Researcher: The target's only tryptophan sits near the end of its chain, at the site where this antibody Fv docks. The target is an anti-anti-sigma factor from Desulfoluna, or possibly one domain of it.

Target sequence: MQYEVEHNDTVAIVTLTGSVTIEHAAELKELLNRVLTEATEVVVNMGNITHLDLAGIQLFCAACRSAEGGGTRLLPKLTGSEVIPAALMEAGFNRRDTCAEQRCETCFWKGDVS

Starting antibody: VH: QVQLQESGAEVMKPGASVKISCKATGYTFIFNPMEWMKQRPGGGLEYIGEIYPVFGPTYYNEKFKGKATFTADTSSNTAYMQLSSLTSEDSAVYYCARETNDGSYWGQGTTLTVSS VL: DIELTQSPATLSVTPGDSVSLSCRASQSVFKLLHWYQQKSHEPPRLLIKYASTLLSGIPSRFSGSGSGTDFTLSINSVETEDFGMYFCGQDLGLPDTFGGGTKLEIK

Structure prediction before any mutation:
Amino acid sequence: MQYEVEHNDTVAIVTLTGSVTIEHAAELKELLNRVLTEATEVVVNMGNITHLDLAGIQLFCAACRSAEGGGTRLLPKLTGSEVIPAALMEAGFNRRDTCAEQRCETCFWKGDVS
Amino acid sequence: QVQLQESGAEVMKPGASVKISCKATGYTFIFNPMEWMKQRPGGGLEYIGEIYPVFGPTYYNEKFKGKATFTADTSSNTAYMQLSSLTSEDSAVYYCARETNDGSYWGQGTTLTVSS
Amino acid sequence: DIELTQSPATLSVTPGDSVSLSCRASQSVFKLLHWYQQKSHEPPRLLIKYASTLLSGIPSRFSGSGSGTDFTLSINSVETEDFGMYFCGQDLGLPDTFGGGTKLEIK
């Protein structure tokens, strides 16, 4: 997993490249925790992710809940990636009610469709 | 080769509803979002929102909540946008689109005319 | 919503002239600013992604520059096929938004 962070006082963009999987989970968790303290809106550019597993999916869900509790928004930017929807479907996230069990006001993976 | 084919032009009366279709070929429909845009006379573009066919709608612009409803039929690789309670302000060209880092693919546009 | 303001509204030029089109964002969009061309009765066509990345098949006379809030599309030696509408669009923040457009027309 490689990443780049670009930010100002209010917005951060995190661009992830390569595998976002269980072997990178600690690094990703530390990265997300750091950027969530540095900005009020964090956009995660996922277009360059080549592999995503259940650990990666769940880590973003947990980070979204943490962001909401801290008054920060964490948003995905998928950019037409087929890898992300395929991984979500394989993990069972293609069901409409999956996000209803999260404490985040918006589901990180399903956007804001209230 | 990626192609998006929209349904034909529509002339509707105020208060009616219309359903615009967008048939996708040349890529994996269920894994890719479909975006919808509105373009009024004079050229202004507005983003309506998006649907991931595998999940359903993932975003509606606040201006279009209650106006637009997205659905998809994965067996026919067709996305739909329904517009309800039509007014003259809904008269526009409507596009479905698929955007990637390597390019963008837009339907040919569906012209909607709402007149009494 | 992030507002994009394009200027000028209209550019009247002769083929062979070089032109620059401006797009200004109401807040930083970093490099998440894209340029589209739209000819009469056609859907928009993406020319430049991420402020400066020219798409495959787009003539090299097109170039983009800028980051943050101020962006420029340049056309070096306009050709007759270049006349039409040009839009900037951003996808940093939801909703995605577009500028009002610049009409490039023959003088």

Where do the chains sit?

Modeller: All structures and binding effects here are computed predictions, not measurements. Numbering each chain sequentially, the heavy chain covers the target's helical P85, L88 and M89 and reaches its tail. The light chain lies on strands carrying V11, I13 and K77.

Researcher: Light G93, in CDR-L3, has no steady contact. What does G93L do?

Modeller: It is predicted to strengthen binding greatly and becomes the baseline. The leucine packs on target V11, probably covering a hydrophobic surface that glycine leaves bare.

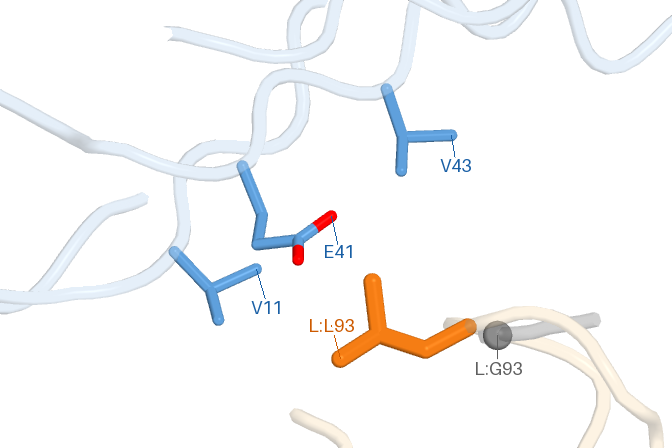
Light G93L near target V11, E41 and V43, with the old side chain gray, the new one orange and the target blue. The close-ups each come from a single predicted structure, whose polar contacts are dashed; some don't hold up in repeat predictions, and the text doesn't count them.

Researcher: Heavy V54, in CDR-H2, packs on target N94 and hydrogen-bonds backbone to backbone with R95. Heavy T100, in CDR-H3, grazes T79 and G80. What about V54L with T100D?

Modeller: That is a poorer predicted binder, so the baseline stays. L54 packs on P85, M89 and N94, but the R95 bond goes, as does heavy F55's contact with target F93. D100 still only grazes the loop and may add an unpaired charge. Either swap could be responsible.

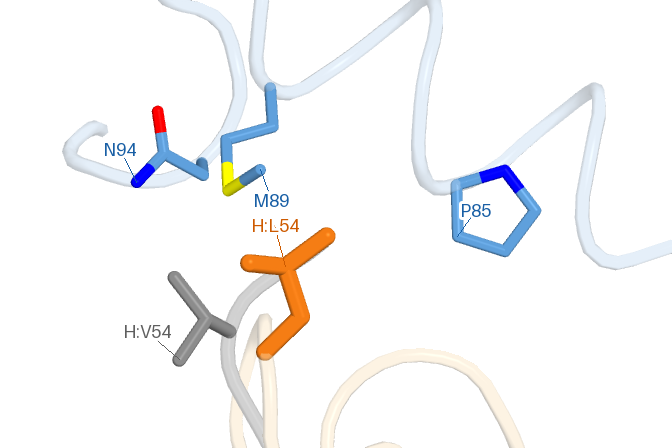
Heavy V54L with target P85, M89 and N94.

Researcher: Next come heavy Y52N and V54Y with light D91E. Y52 rests on target L78 and P85, V54 meets N94 and R95, and D91 forms a salt bridge and backbone hydrogen bond with K77.

Modeller: Together they are predicted to weaken binding sharply. E91 keeps its K77 bonds, but N52 has no steady contact and Y54 keeps only N94. Lost packing in CDR-H2 is a plausible cause, though no swap is isolated.

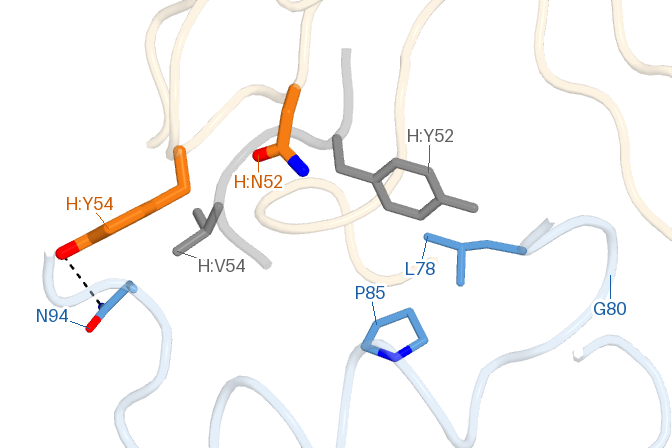
Heavy V54Y and Y52N with target L78, G80, P85 and N94.

Researcher: Heavy F31, in CDR-H1, covers target E82, P85, A86 and M89. Heavy P57, in CDR-H2, packs on L78, W109 and K110. How do F31W and P57L fare?

Modeller: They give a much poorer predicted binder. W31 keeps the same partners, whereas L57 retains only K110, and heavy Y52 slips off P85. That points tentatively to position 57.

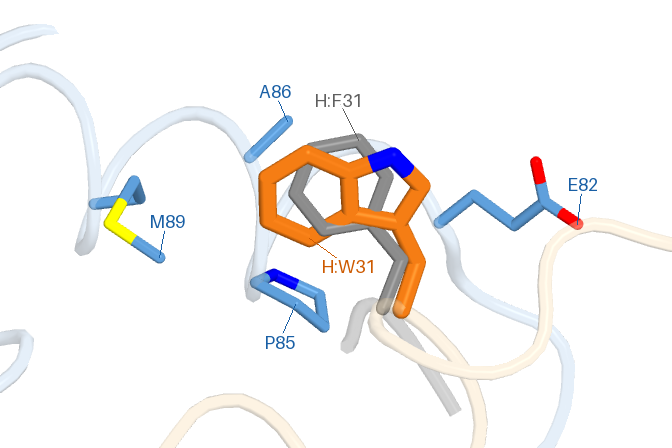
Heavy F31W with target E82, P85, A86 and M89.

Researcher: Light F30, in CDR-L1, lies across target E6, H7, V11 and I13. Suppose F30L joins light D91Q, at the K77 salt bridge, and heavy V54Q, beside N94 and R95.

Modeller: The set is predicted to weaken binding severely. No reliable docking arrangement emerges, so there are no contacts to interpret. Losing the ring, the charge or both might matter.

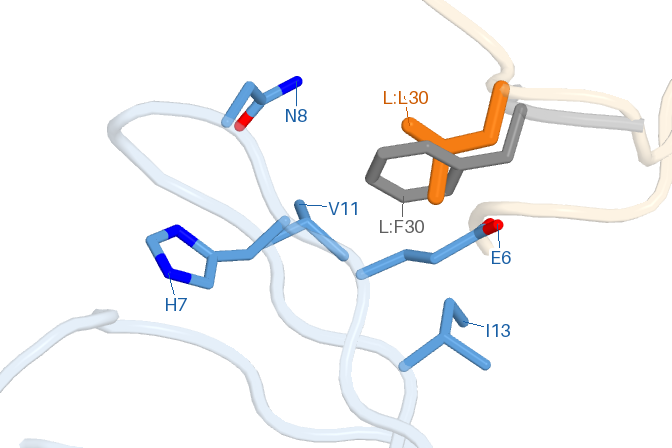
Light F30L with target E6, H7, N8, V11 and I13.

Researcher: Heavy N32 hydrogen-bonds to target E82, and heavy Y59 leans on G111. What happens with N32S and Y59I?

Modeller: Predicted binding is about unchanged, and neither is kept. S32 only brushes E82, and I59 skims D112. Heavy R98 gains a salt bridge to E82 and heavy P33 meets G80, perhaps compensating.

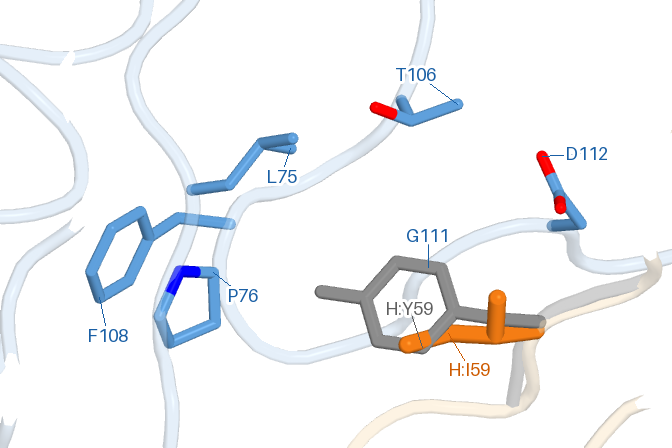
Heavy Y59I with target L75, P76, T106, F108, G111 and D112.

Researcher: And heavy E99N, where the CDR-H3 glutamate just reaches target G80?

Modeller: The variant is an equivalent predicted binder, so the baseline holds. N99 has no steady contact, suggesting that this charge contributes little.

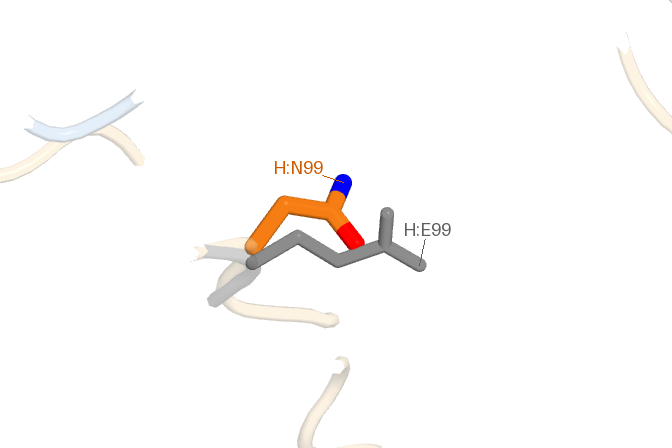
Heavy E99N, with no target residue close enough to draw.

Researcher: What about heavy P57L alone, replacing the proline against target L78, W109 and K110?

Modeller: It is predicted to weaken binding greatly. Again only K110 remains in contact, so this swap could account for the earlier loss with F31W. Leucine may be too bulky here, or may alter the loop's shape.

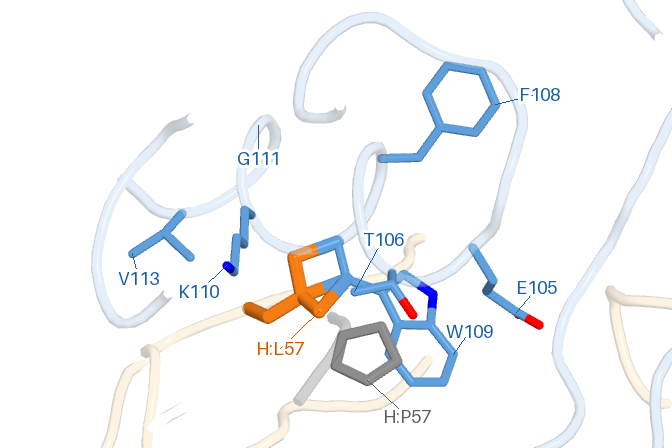
Heavy P57L with target F108, W109, K110 and G111, the old binder laid onto the new pose.

Researcher: Heavy R98 lightly touches target E82, and light Y50, in CDR-L2, lightly touches T79. How about R98Y with Y50H?

Modeller: The pair makes a far poorer predicted binder. Neither new residue holds a contact, and heavy Y27 replaces heavy N32 in bonding to E82. Such faint original contacts don't explain the drop, though the arginine might support the loops' shape.

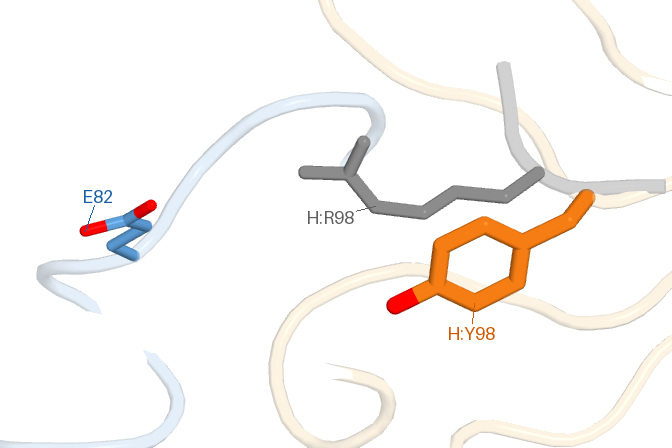
Heavy R98Y with target E82.

Researcher: Light L93 packs on target V11. What does L93Y do?

Modeller: Tyrosine is predicted to weaken binding substantially. It only skims V11 and E41, and light L32 loses target I13. The rigid ring probably fits less well than leucine and disturbs nearby packing.

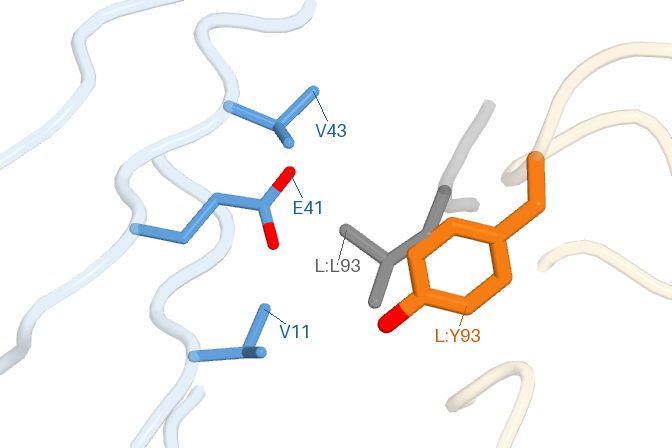
Light L93Y with target V11, E41 and V43.

Researcher: Light F30Y adds a hydroxyl to the ring on target E6, H7, V11 and I13. The result?

Modeller: It is a much poorer predicted binder, with no trustworthy pose. Contacts can't supply a reason, but the patch may have no room or partner for a hydroxyl.

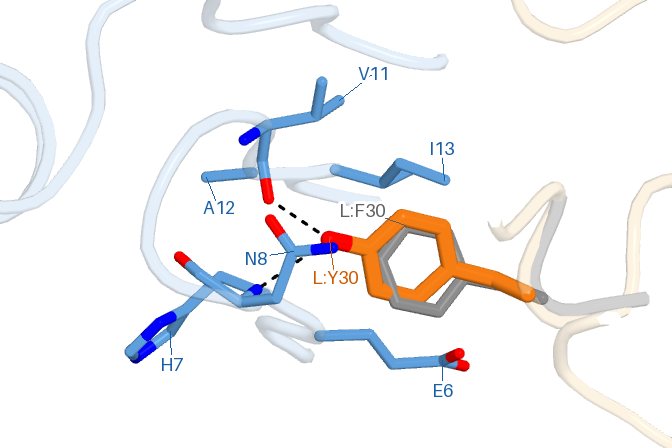
Light F30Y with target E6, H7, N8, V11, A12 and I13.

Researcher: And heavy P57Q, again at the proline on target L78, W109 and K110?

Modeller: This swap is predicted to weaken binding markedly. Q57 packs on K110 and hydrogen-bonds to its backbone, but loses L78 and W109, while heavy Y52 leaves P85. As with leucine, size may be the trouble.

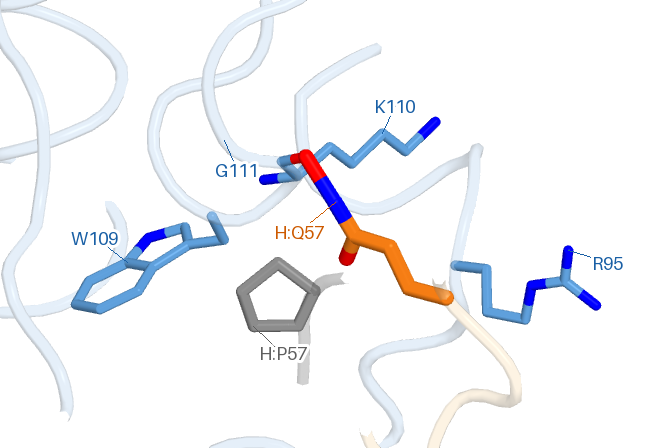
Heavy P57Q with target R95, W109, K110 and G111, the old binder laid onto the new pose.

Researcher: Now heavy N32H, Y52W and P57S. N32 bonds to target E82, Y52 covers L78 and P85, and P57 meets L78, W109 and K110.

Modeller: The combination is a poorer predicted binder. H32 preserves the E82 bond, but W52 keeps only L78, and S57 only K110, with a hydrogen bond to its backbone. Thinner packing may be the cost, though the blame can't be divided.

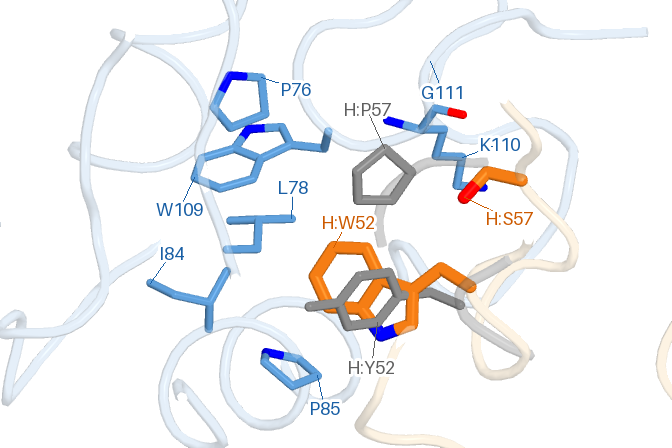
Heavy Y52W and P57S with target L78, P85, W109 and K110.

Researcher: Light L32 packs on target I13 and K77, while light L94 grazes L75. What of L32Y with L94K?

Modeller: They are predicted to strengthen binding, and both enter the baseline. Y32 keeps I13 and K77 and adds a hydrogen bond to N45. K94 packs on L75 and makes a backbone hydrogen bond with R73. Each plausibly adds a polar link without sacrificing packing, so neither gets sole credit.

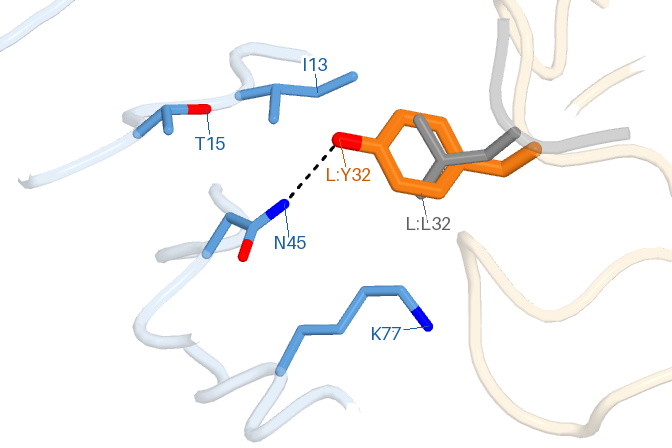
Light L32Y with target I13, T15, N45 and K77.

Researcher: On that baseline, heavy N32 bonds to target E82 and heavy V54 to the R95 backbone. What do N32H and V54L give?

Modeller: A comparable predicted binder, which isn't kept. H32 retains the E82 bond and reaches G80, and L54 packs on P85, M89 and N94. Heavy F55 gains K110 but gives up P85, M89 and F93, so the changes may cancel.

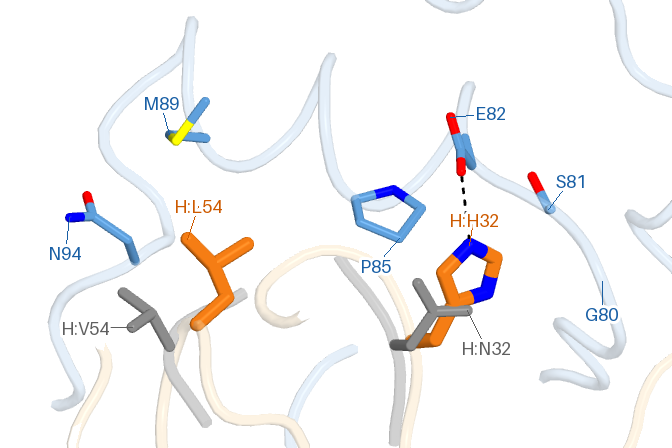
Heavy V54L and N32H with target G80, E82, P85, M89 and N94.

Researcher: Take heavy N32H and V54L again, from the same contacts, and add P57S at the proline on target L78, W109 and K110.

Modeller: This is a better predicted binder, and all three swaps join the baseline. H32 rests on G80 without the E82 bond, S57 touches K110, and L54 covers P85, L88, M89 and N94. Heavy F55 trades P85 and M89 for W109 and K110, and heavy T58 pairs backbones with target S114.

Only P57S separates this from the previous variant, so serine helps in this setting. Its small size may let F55 settle by the tryptophan while L54 covers the helix.

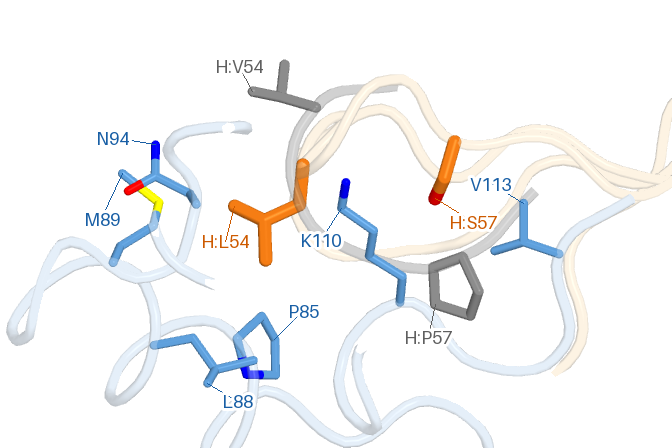
Heavy P57S and V54L with target P85, L88, M89, N94, K110 and V113, the old binder laid onto the new pose.

Researcher: Consider heavy F31L and Y52S with light Y50H. F31 covers target E82, P85, A86 and M89, Y52 now packs just on L78, and Y50 brushes N45 and T79.

Modeller: Predicted binding hardly moves, and the baseline stands. L31 keeps E82 and P85, while S52 and H50 have no steady contacts. Light D91 regains a salt bridge with K77, possibly offsetting the losses. These rings seem dispensable in this combination.

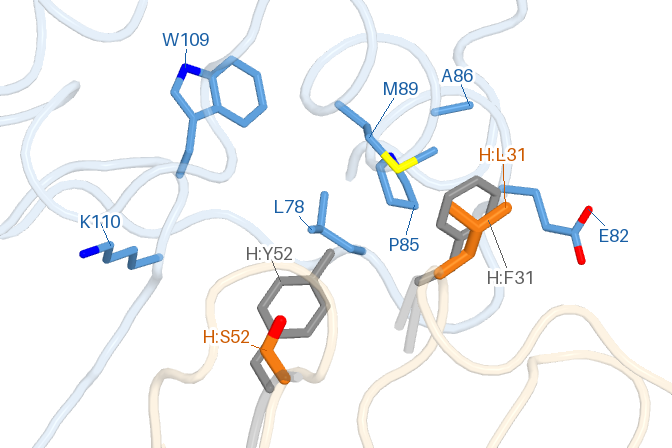
Heavy F31L and Y52S with target L78, E82, P85, A86 and M89.

Researcher: What about heavy Y52L and F55I with light Y32F? Y52 touches target L78, F55 spans L88, F93, N94, W109 and K110, and Y32 packs on I13 and K77 and bonds to N45.

Modeller: They are predicted to weaken binding dramatically. L52 loses L78, I55 keeps only F93 and K110, and F32 packs as before but cannot bond to N45. The heavy T58 link to S114 also goes. Since serine was tolerated at 52, the other swaps are likelier causes, though neither is isolated.

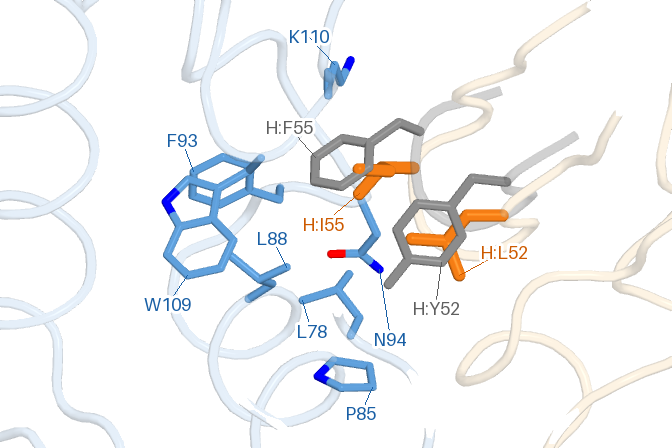
Heavy F55I and Y52L with target L78, L88, F93, N94, W109 and K110.

Researcher: Which design is best overall?

Modeller: The one with light L32Y, G93L and L94K and heavy N32H, V54L and P57S. It is a far better predicted binder than the start, with a confidently modelled interface, although light L93 and K94 show no steady contacts in that model.

Final sequences: VH: QVQLQESGAEVMKPGASVKISCKATGYTFIFHPMEWMKQRPGGGLEYIGEIYPLFGSTYYNEKFKGKATFTADTSSNTAYMQLSSLTSEDSAVYYCARETNDGSYWGQGTTLTVSS VL: DIELTQSPATLSVTPGDSVSLSCRASQSVFKYLHWYQQKSHEPPRLLIKYASTLLSGIPSRFSGSGSGTDFTLSINSVETEDFGMYFCGQDLLKPDTFGGGTKLEIK

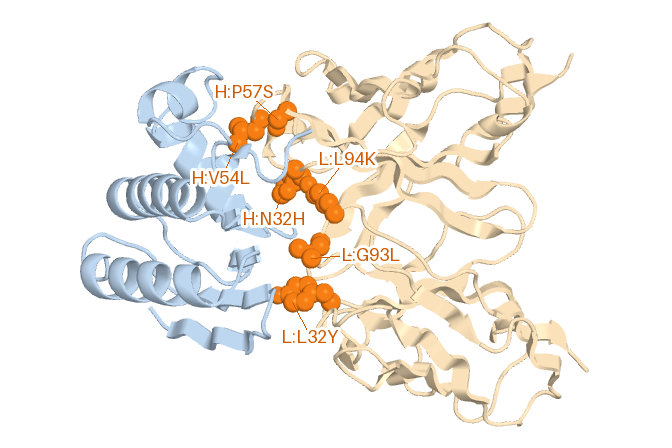
The final complex, with the target pale blue, the binder pale orange and side chains that differ from the start as orange spheres.

Researcher: So what does this target want?

Modeller: The predictions favor hydrophobic cover on two surfaces, with polar links at the edges. On the target's strands, they favor phenylalanine at light 30 over V11 and I13, leucine at light 93, and tyrosine at light 32 reaching N45, paired with lysine at light 94. Light D91 stays beside K77.

On the helical side, they favor leucine at heavy 54 over P85, L88 and M89, and phenylalanine at heavy 55 against F93 and W109. That arrangement comes with a small serine at heavy 57, histidine at heavy 32 and a backbone bond from heavy T58 to the target's tail. Heavy F31 covers the helix but appears more replaceable.

They disfavor tyrosine at light 30 or 93 and leucine or glutamine at heavy 57. Variants replacing heavy F55 or R98 also fare badly, though always alongside other swaps.